Side-chain swaps in a nanobody against UPF0102 protein BGO39_27430

The target is UPF0102 protein BGO39_27430 from unclassified Chloroflexota.

Target sequence: MERRARKTLGNLGERLAAGKLTEMGYRIISTNWRCEIGELDIVAWHGDCLTFVEVRTRRGGRAGTPEESITPVKRQRLQNLVEAYLISHTELQDGKGQPPPCRVDLAAVEFEPGGKLVRLDLIENIIN

Starting nanobody, numbered sequentially along its chain: QVQLQESGGGLVQAGGSLRLSCAASGRTFGTFTMGWFRQAPGKEREFVTAIRWIFGNTNYADSVKGRFTISRDNAKNTAYLQMNSLKPEDTAVYYCAGGSSLRPGEEESYDYWGQGTQVTVSS

A model of the two together, with the target as the first chain:
């Protein structure tokens, strides 16, 4: 029950984040990309920058803001996932074999306990 | 597929400085983490430092913190190790290593290795 409800809310948060990114001119090329060490929520071009968007969804204020859930351990995991993605996508290299400029962003999604969306913000460059 | 070549080793007096270079040739994806290891005579090879390409994170062994600095020029696919305040205990063969390592201090996480360059610090 609670696990299914959290999965459903997370899925909604991801769909809302994808919609906002598209509205902002991001060009989404992958969602929920998986490998042995985890999952990247959204991969998108923002101009010439390959952007990896982590979606964090909260209901109510009890557990803190979405930003506060991005711990040093999570940052390390996200970095490893970006590298795994680039290893798997050699077509993204330029003519010199270099990957594109990369950035990790956070889509912060917050709902009231009753399910009303109260925040949908993009926070750029959360790892640097 | 990736080749690593160290340079810059040599003899230096205690308290001196030396800069090592590690040039990577081949595909960049094989060297997302570049690290330095060293092996003194009669000892096991030990971690010195590493740097990640995409995000620039660095790690240092406690024995070299504050004295050694790693950097990377991604356009040249080259890592640099600036060694300051050298001690006789720093005498070793220094190896450059490359890989997509989740655990930069562990040799098994590196797929590519250089031939090594000798650093000798005299009293």

All structures and binding effects described here, however plausible, are computed rather than measured.

(1) The p.Phe29Gln + p.Phe55Leu variant is predicted to bind less strongly than the baseline, here the starting design. In that design, binder Phe29 in CDR1 rests against target Ile87 and Thr90, while binder Phe55 in CDR2 sits among target Gln79, Val82, Val104 and Ile127. Glutamine is polar and leucine is smaller than phenylalanine, so either swap could weaken this largely nonpolar packing. The variant cannot be placed reliably on the target, and the baseline stands.

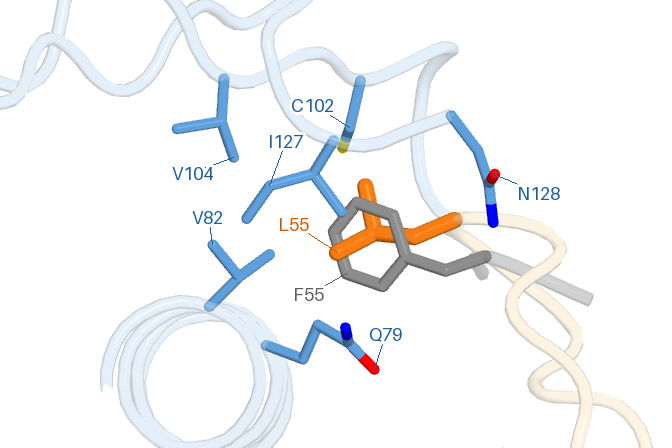
The p.Phe55Leu swap, with the old side chain in gray, the new one in orange and target residues, including Gln79, Val82, Val104 and Ile127, in blue. Throughout, dashed lines are the polar contacts of just the one model drawn; a bond that most other predictions lack is treated as absent in the text.

(2) With p.Arg52Tyr, the binder is expected to bind the target far less readily. Binder Arg52 in CDR2 hydrogen-bonds to target Asn80 and forms a salt bridge with target Glu83. Tyrosine replaces a flexible, charged donor with a bulky neutral ring, which probably fits this polar part of the helix poorly. No dependable model of its contacts emerges.

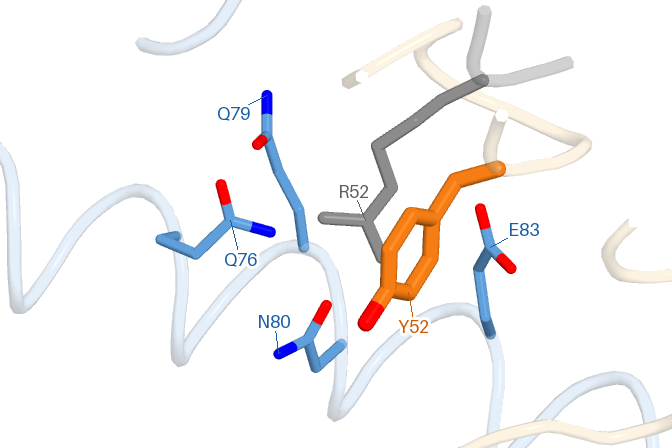
The p.Arg52Tyr swap beside target Gln76, Gln79, Asn80 and Glu83.

(3) Should p.Phe32Trp + p.Phe55Tyr be adopted, the target is predicted to be held far more weakly. Binder Phe32 in CDR1 lies against Glu83, Leu86 and Ile87 of the target helix. Both swaps keep an aromatic ring, but tryptophan may crowd the helix, and tyrosine may push a hydroxyl into the nonpolar patch around target Val82. The bound arrangement is uncertain, and the two effects cannot be separated.

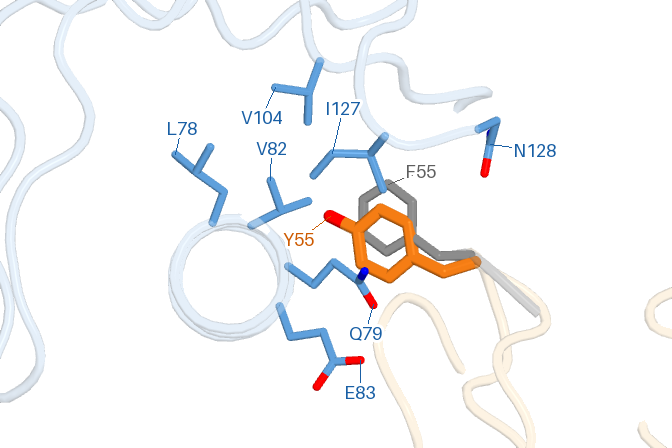
The p.Phe55Tyr swap, overlaid on the baseline pose, near target Gln79, Val82, Val104 and Ile127.

(4) It seems from the modelling that the p.Phe55Pro variant binds far less strongly than the baseline. This single swap removes the binder ring that fills the space beside target Val82, Val104 and Ile127, and no convincing complex remains. Proline also restricts the backbone, so a distorted CDR2 could contribute along with the lost packing.

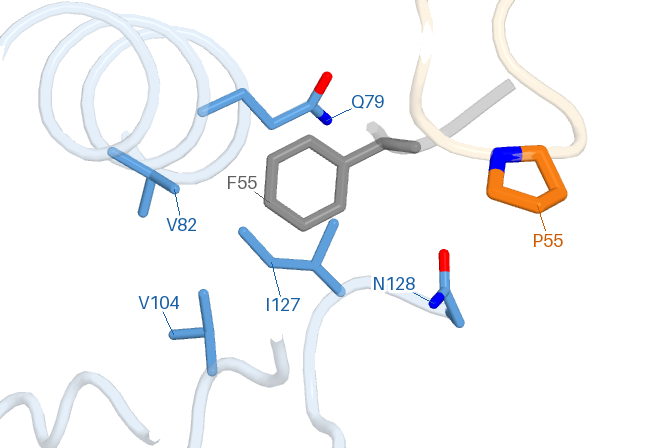
The p.Phe55Pro swap, overlaid on the baseline pose, near target Gln79, Val82, Val104 and Ile127.

(5) Carrying p.Phe29Leu + p.Phe55Gly + p.Leu102Ile, the binder is predicted to bind far less readily. Binder Leu102 in CDR3 meets target Ile37 and Asn80 in the baseline. The swaps at binder positions 29 and 102 preserve hydrophobic character, whereas glycine deletes the side chain at position 55. That deletion is the likeliest cause on chemical grounds, though it is not isolated and the new contacts are unresolved.

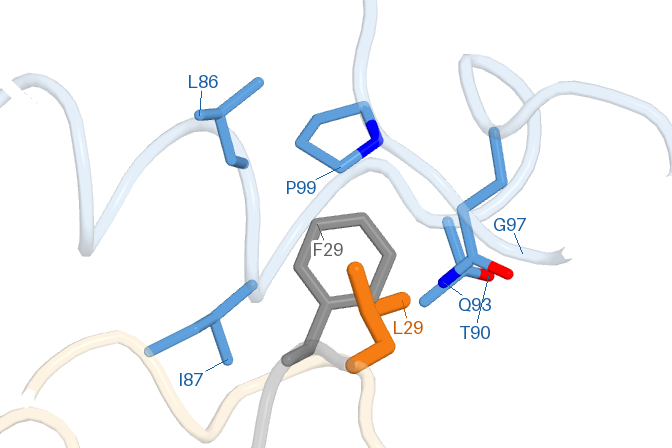
The p.Phe29Leu swap, overlaid on the baseline pose, near target Leu86, Ile87, Thr90 and Pro99.

(6) If p.Phe29Thr + p.Ile54Phe + p.Asn57Ser is adopted, a much weaker hold on the target is expected. In the baseline CDR2, Ile54 nestles against target Leu86 and Pro99, while Asn57 only grazes target Gln79. A phenyl ring may be too large for the space at binder position 54, and threonine at position 29 offers target Ile87 less nonpolar surface. Without a reliable complex, neither explanation can be singled out.

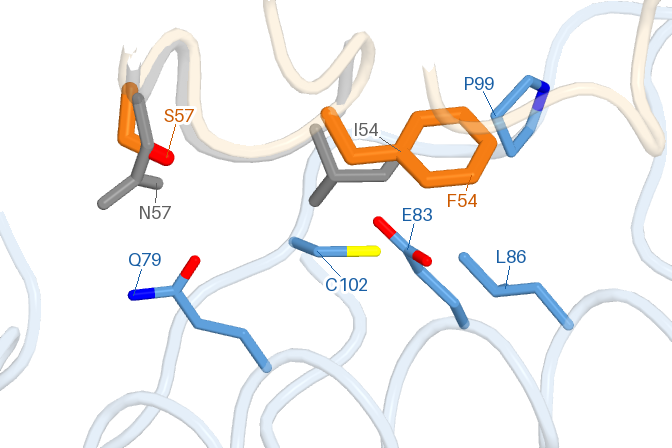
The p.Ile54Phe and p.Asn57Ser swaps, overlaid on the baseline pose, near target Gln79, Glu83, Leu86 and Pro99.

(7) The p.Phe29Val + p.Arg52Asp variant appears, by computation, to bind far less strongly than the baseline. Aspartate puts a negative charge where binder Arg52 pairs with target Glu83, plausibly turning attraction into repulsion. Valine also shortens the binder's reach toward target Ile87 and Thr90. The variant has no well-defined placement, and both swaps may contribute.

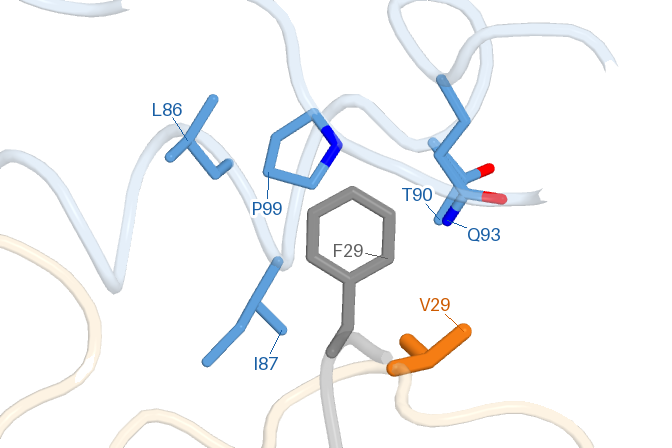
The p.Phe29Val swap, overlaid on the baseline pose, near target Leu86, Ile87 and Thr90.

(8) With p.Phe55Asp + p.Ser100Tyr, the binder is modelled as binding much less readily. Aspartate would bring a charge into the hydrophobic site of binder Phe55, where shedding its water is likely to be costly. Binder Ser100 in CDR3 makes only marginal contact with target Ile87. What tyrosine does there is unknown, because the variant yields no trustworthy complex. The starting design remains the baseline.

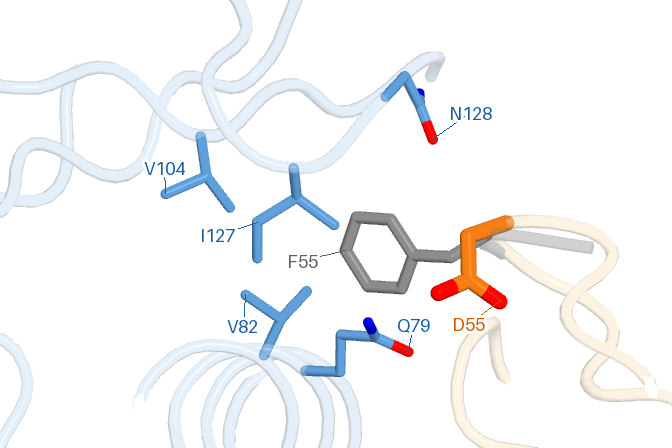
The p.Phe55Asp swap, overlaid on the baseline pose, near target Val82, Val104 and Ile127.

(9) Should p.Phe29Leu + p.Arg52His be adopted, the target is predicted to be held more tightly. Binder Leu29 keeps the contact with target Thr90 but loses Ile87. Binder His52 leans on target Gln79 and hydrogen-bonds to Glu83, replacing arginine's salt bridge and its bond to Asn80. Elsewhere, the backbone of binder Asn74 loses its hydrogen bond to target Gln98, and binder Leu102 no longer packs against target Asn80. A compact donor appears able to serve Glu83, but these changes, many of them losses, do not explain the gain. Both swaps enter the baseline.

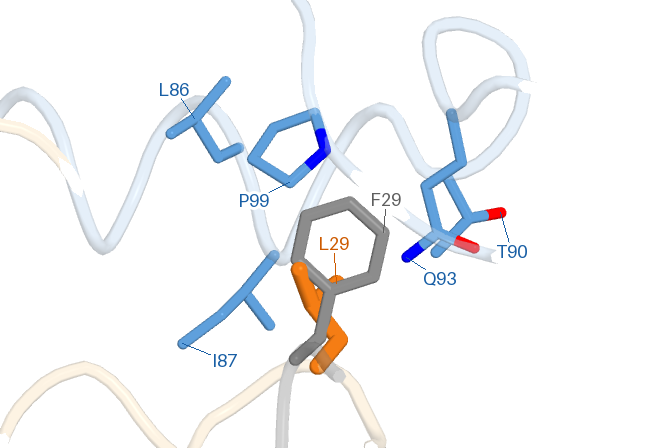
The p.Phe29Leu swap beside target Leu86, Ile87, Thr90, Gln93 and Pro99.

(10) The p.Phe32Leu + p.Phe55Met + p.Gly56Ser variant seems, in the prediction, to bind far less strongly than the new baseline. The binder gives up two aromatic rings, one by target Leu86 and Ile87 and one by target Val82 and Ile127, and aliphatic chains may not reproduce their fit. Binder Gly56 scarcely reaches target Asn128, but serine could restrict the CDR2 turn. The new contacts cannot be assigned with confidence.

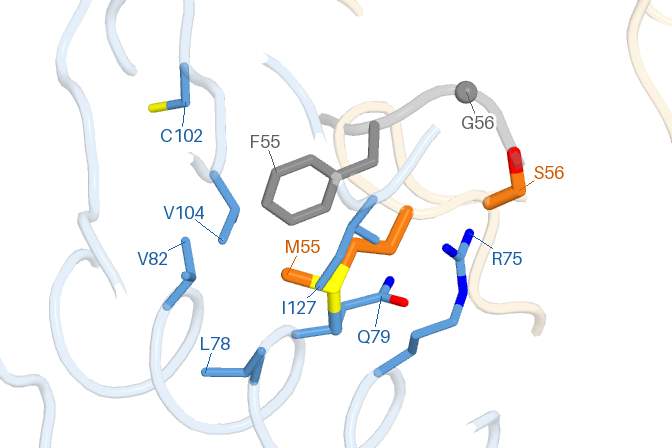
The p.Phe55Met and p.Gly56Ser swaps beside target Gln79, Val82, Val104 and Ile127.

(11) Given p.Ile54Pro, the binder is expected to bind far less readily. In the current baseline, binder Ile54 touches target Leu86, Pro99 and Cys102. Proline shortens that reach and removes a backbone NH, which may reshape the loop directly beside binder Phe55. No reliable bound structure is available to check this.

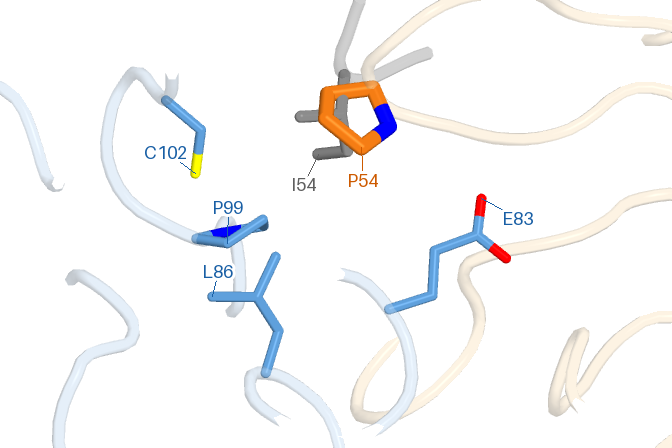
The p.Ile54Pro swap beside target Glu83, Leu86, Pro99 and Cys102.

(12) If p.Phe32Asn is adopted, the computed hold on the target becomes far weaker. The binder loses the ring that covers target Glu83, Leu86 and Ile87, and its position on the target becomes uncertain. A small polar amide is probably a poor partner for the leucine and isoleucine, and this single swap points to Phe32 as an important anchor.

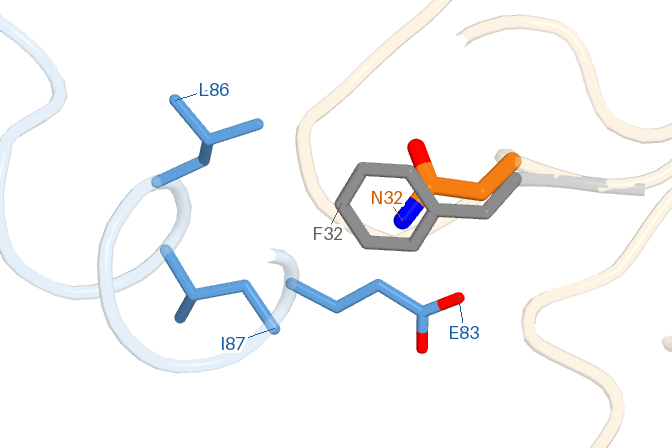
The p.Phe32Asn swap, overlaid on the baseline pose, near target Glu83, Leu86 and Ile87.

(13) The p.Phe32Tyr variant is predicted to bind less strongly than the baseline, a milder loss than with asparagine. Binder Tyr32 still lies against target Glu83 and Ile87 but loses Leu86, and binder His52 loses its packing with target Gln79. The ring apparently preserves much of the fit, while the added hydroxyl may shift it away from the leucine.

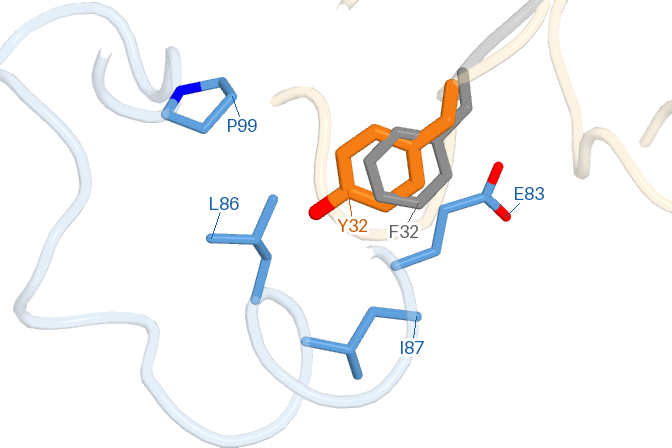
The p.Phe32Tyr swap beside target Glu83, Leu86, Ile87 and Pro99.

(14) With p.Asn57Leu, the binder is expected to bind about as before. Binder Asn57 hydrogen-bonds to target Gln79 in this baseline, whereas leucine rests against target Asn128. Binder His52 gains a hydrogen bond to Gln79, so the losses and gains may roughly cancel. The swap is not carried forward.

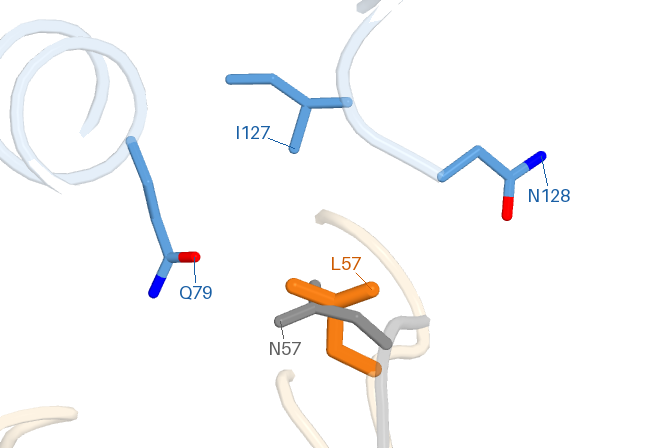
The p.Asn57Leu swap beside target Gln79, Ile127 and Asn128.

(15) Should p.Phe55His + p.Ser101Tyr be adopted, the target is predicted to be held much more weakly. Histidine offers a smaller, more polar ring to target Val82, Val104 and Ile127. Tyrosine replaces binder Ser101, a small CDR3 residue that hydrogen-bonds to target Glu83. Either change could be responsible, and the modelled complex is too uncertain to distinguish them.

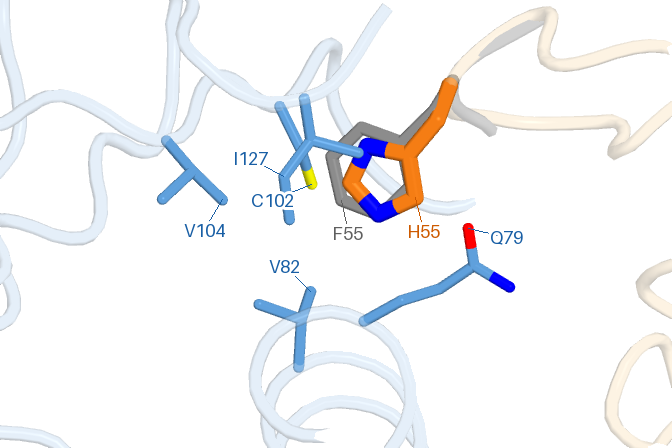
The p.Phe55His swap, overlaid on the baseline pose, near target Gln79, Val82, Val104 and Ile127.

(16) It seems from the modelling that the p.His52Arg + p.Trp53Met + p.Ile54Leu variant binds more strongly than the baseline. Restored binder Arg52 forms a salt bridge with target Glu83, hydrogen-bonds to Gln79 and Asn80, and lies along Gln79. Its neighbours do less than before: binder Met53 has no persistent contact where tryptophan bonded to target Gln98, and binder Leu54 only brushes target Glu83, Leu86 and Pro99. The richer polar network may outweigh those losses, although no swap is tested alone. All three enter the baseline.

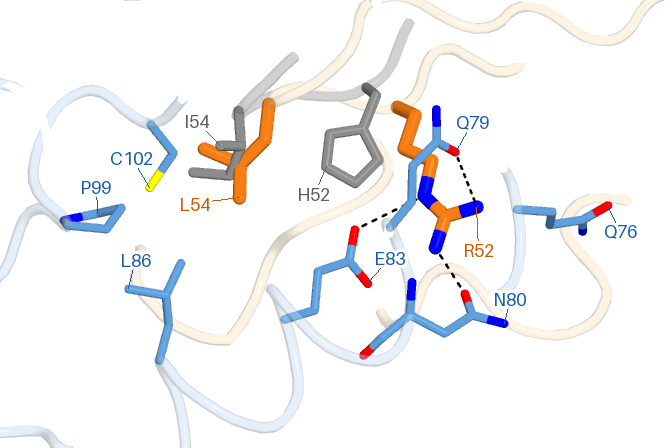
The p.His52Arg and p.Ile54Leu swaps beside target Gln79, Asn80, Glu83, Leu86 and Pro99.

(17) Carrying p.Leu102Phe, the binder is predicted to bind more readily. Binder Leu102 only skims target Asn80 in the baseline, and phenylalanine makes no lasting target contact. Elsewhere, binder Leu29 gains packing against target Ile87, while binder Ser101 loses its hydrogen bond to target Glu83. Contacts at position 102 do not explain the gain, which may be indirect. The swap is kept.

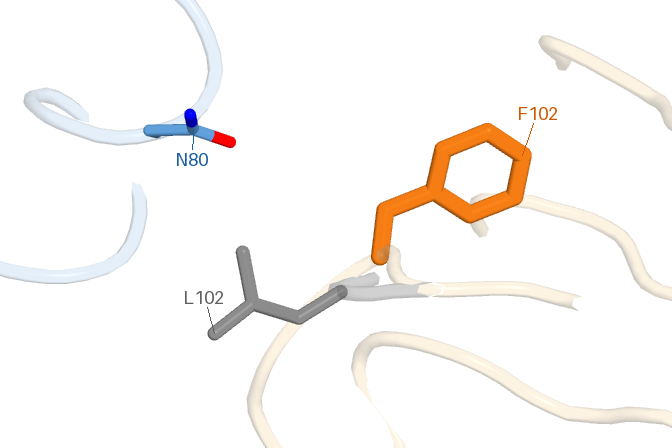
The p.Leu102Phe swap beside target Asn80.

The best design overall is variant 17, which differs from the start by p.Phe29Leu + p.Trp53Met + p.Ile54Leu + p.Leu102Phe. Its predicted binding is far better than that of the starting design, and its interface is modelled with confidence.

Final sequence: QVQLQESGGGLVQAGGSLRLSCAASGRTLGTFTMGWFRQAPGKEREFVTAIRMLFGNTNYADSVKGRFTISRDNAKNTAYLQMNSLKPEDTAVYYCAGGSSFRPGEEESYDYWGQGTQVTVSS

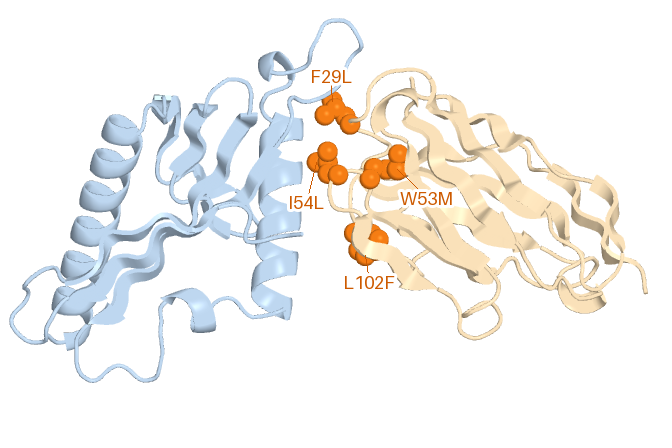
The whole final complex, with the target in pale blue, the binder in pale orange and the side chains that differ from the start as orange spheres.

For this target, the predictions favor a binder with two phenyl anchors and a hydrogen-bond donor facing the helix that carries Glu83. Binder Phe32 covers target Glu83, Leu86 and Ile87, and binder Phe55 meets target Gln79, Val82 and Ile127. Every variant that replaces either ring fares worse, although most swaps at position 55 come with other changes. Binder position 52 suits arginine, which engages target Gln79, Asn80 and Glu83, and histidine also appears in an improved variant. In the final model, binder Leu29 adds nonpolar contact with target Ile87, while binder Arg27, Thr28 and Asn57 hydrogen-bond to target Gln93, the Gly97 backbone and Gln79, respectively.

The predictions leave more freedom around this core, accepting methionine at binder position 53 and leucine at 54 or 57, and preferring phenylalanine to leucine at 102. They disfavor proline at 54 or 55, tyrosine at 52, and asparagine or even tyrosine at 32. On the evidence of combined swaps, they also argue against a negative charge at 52 or 55.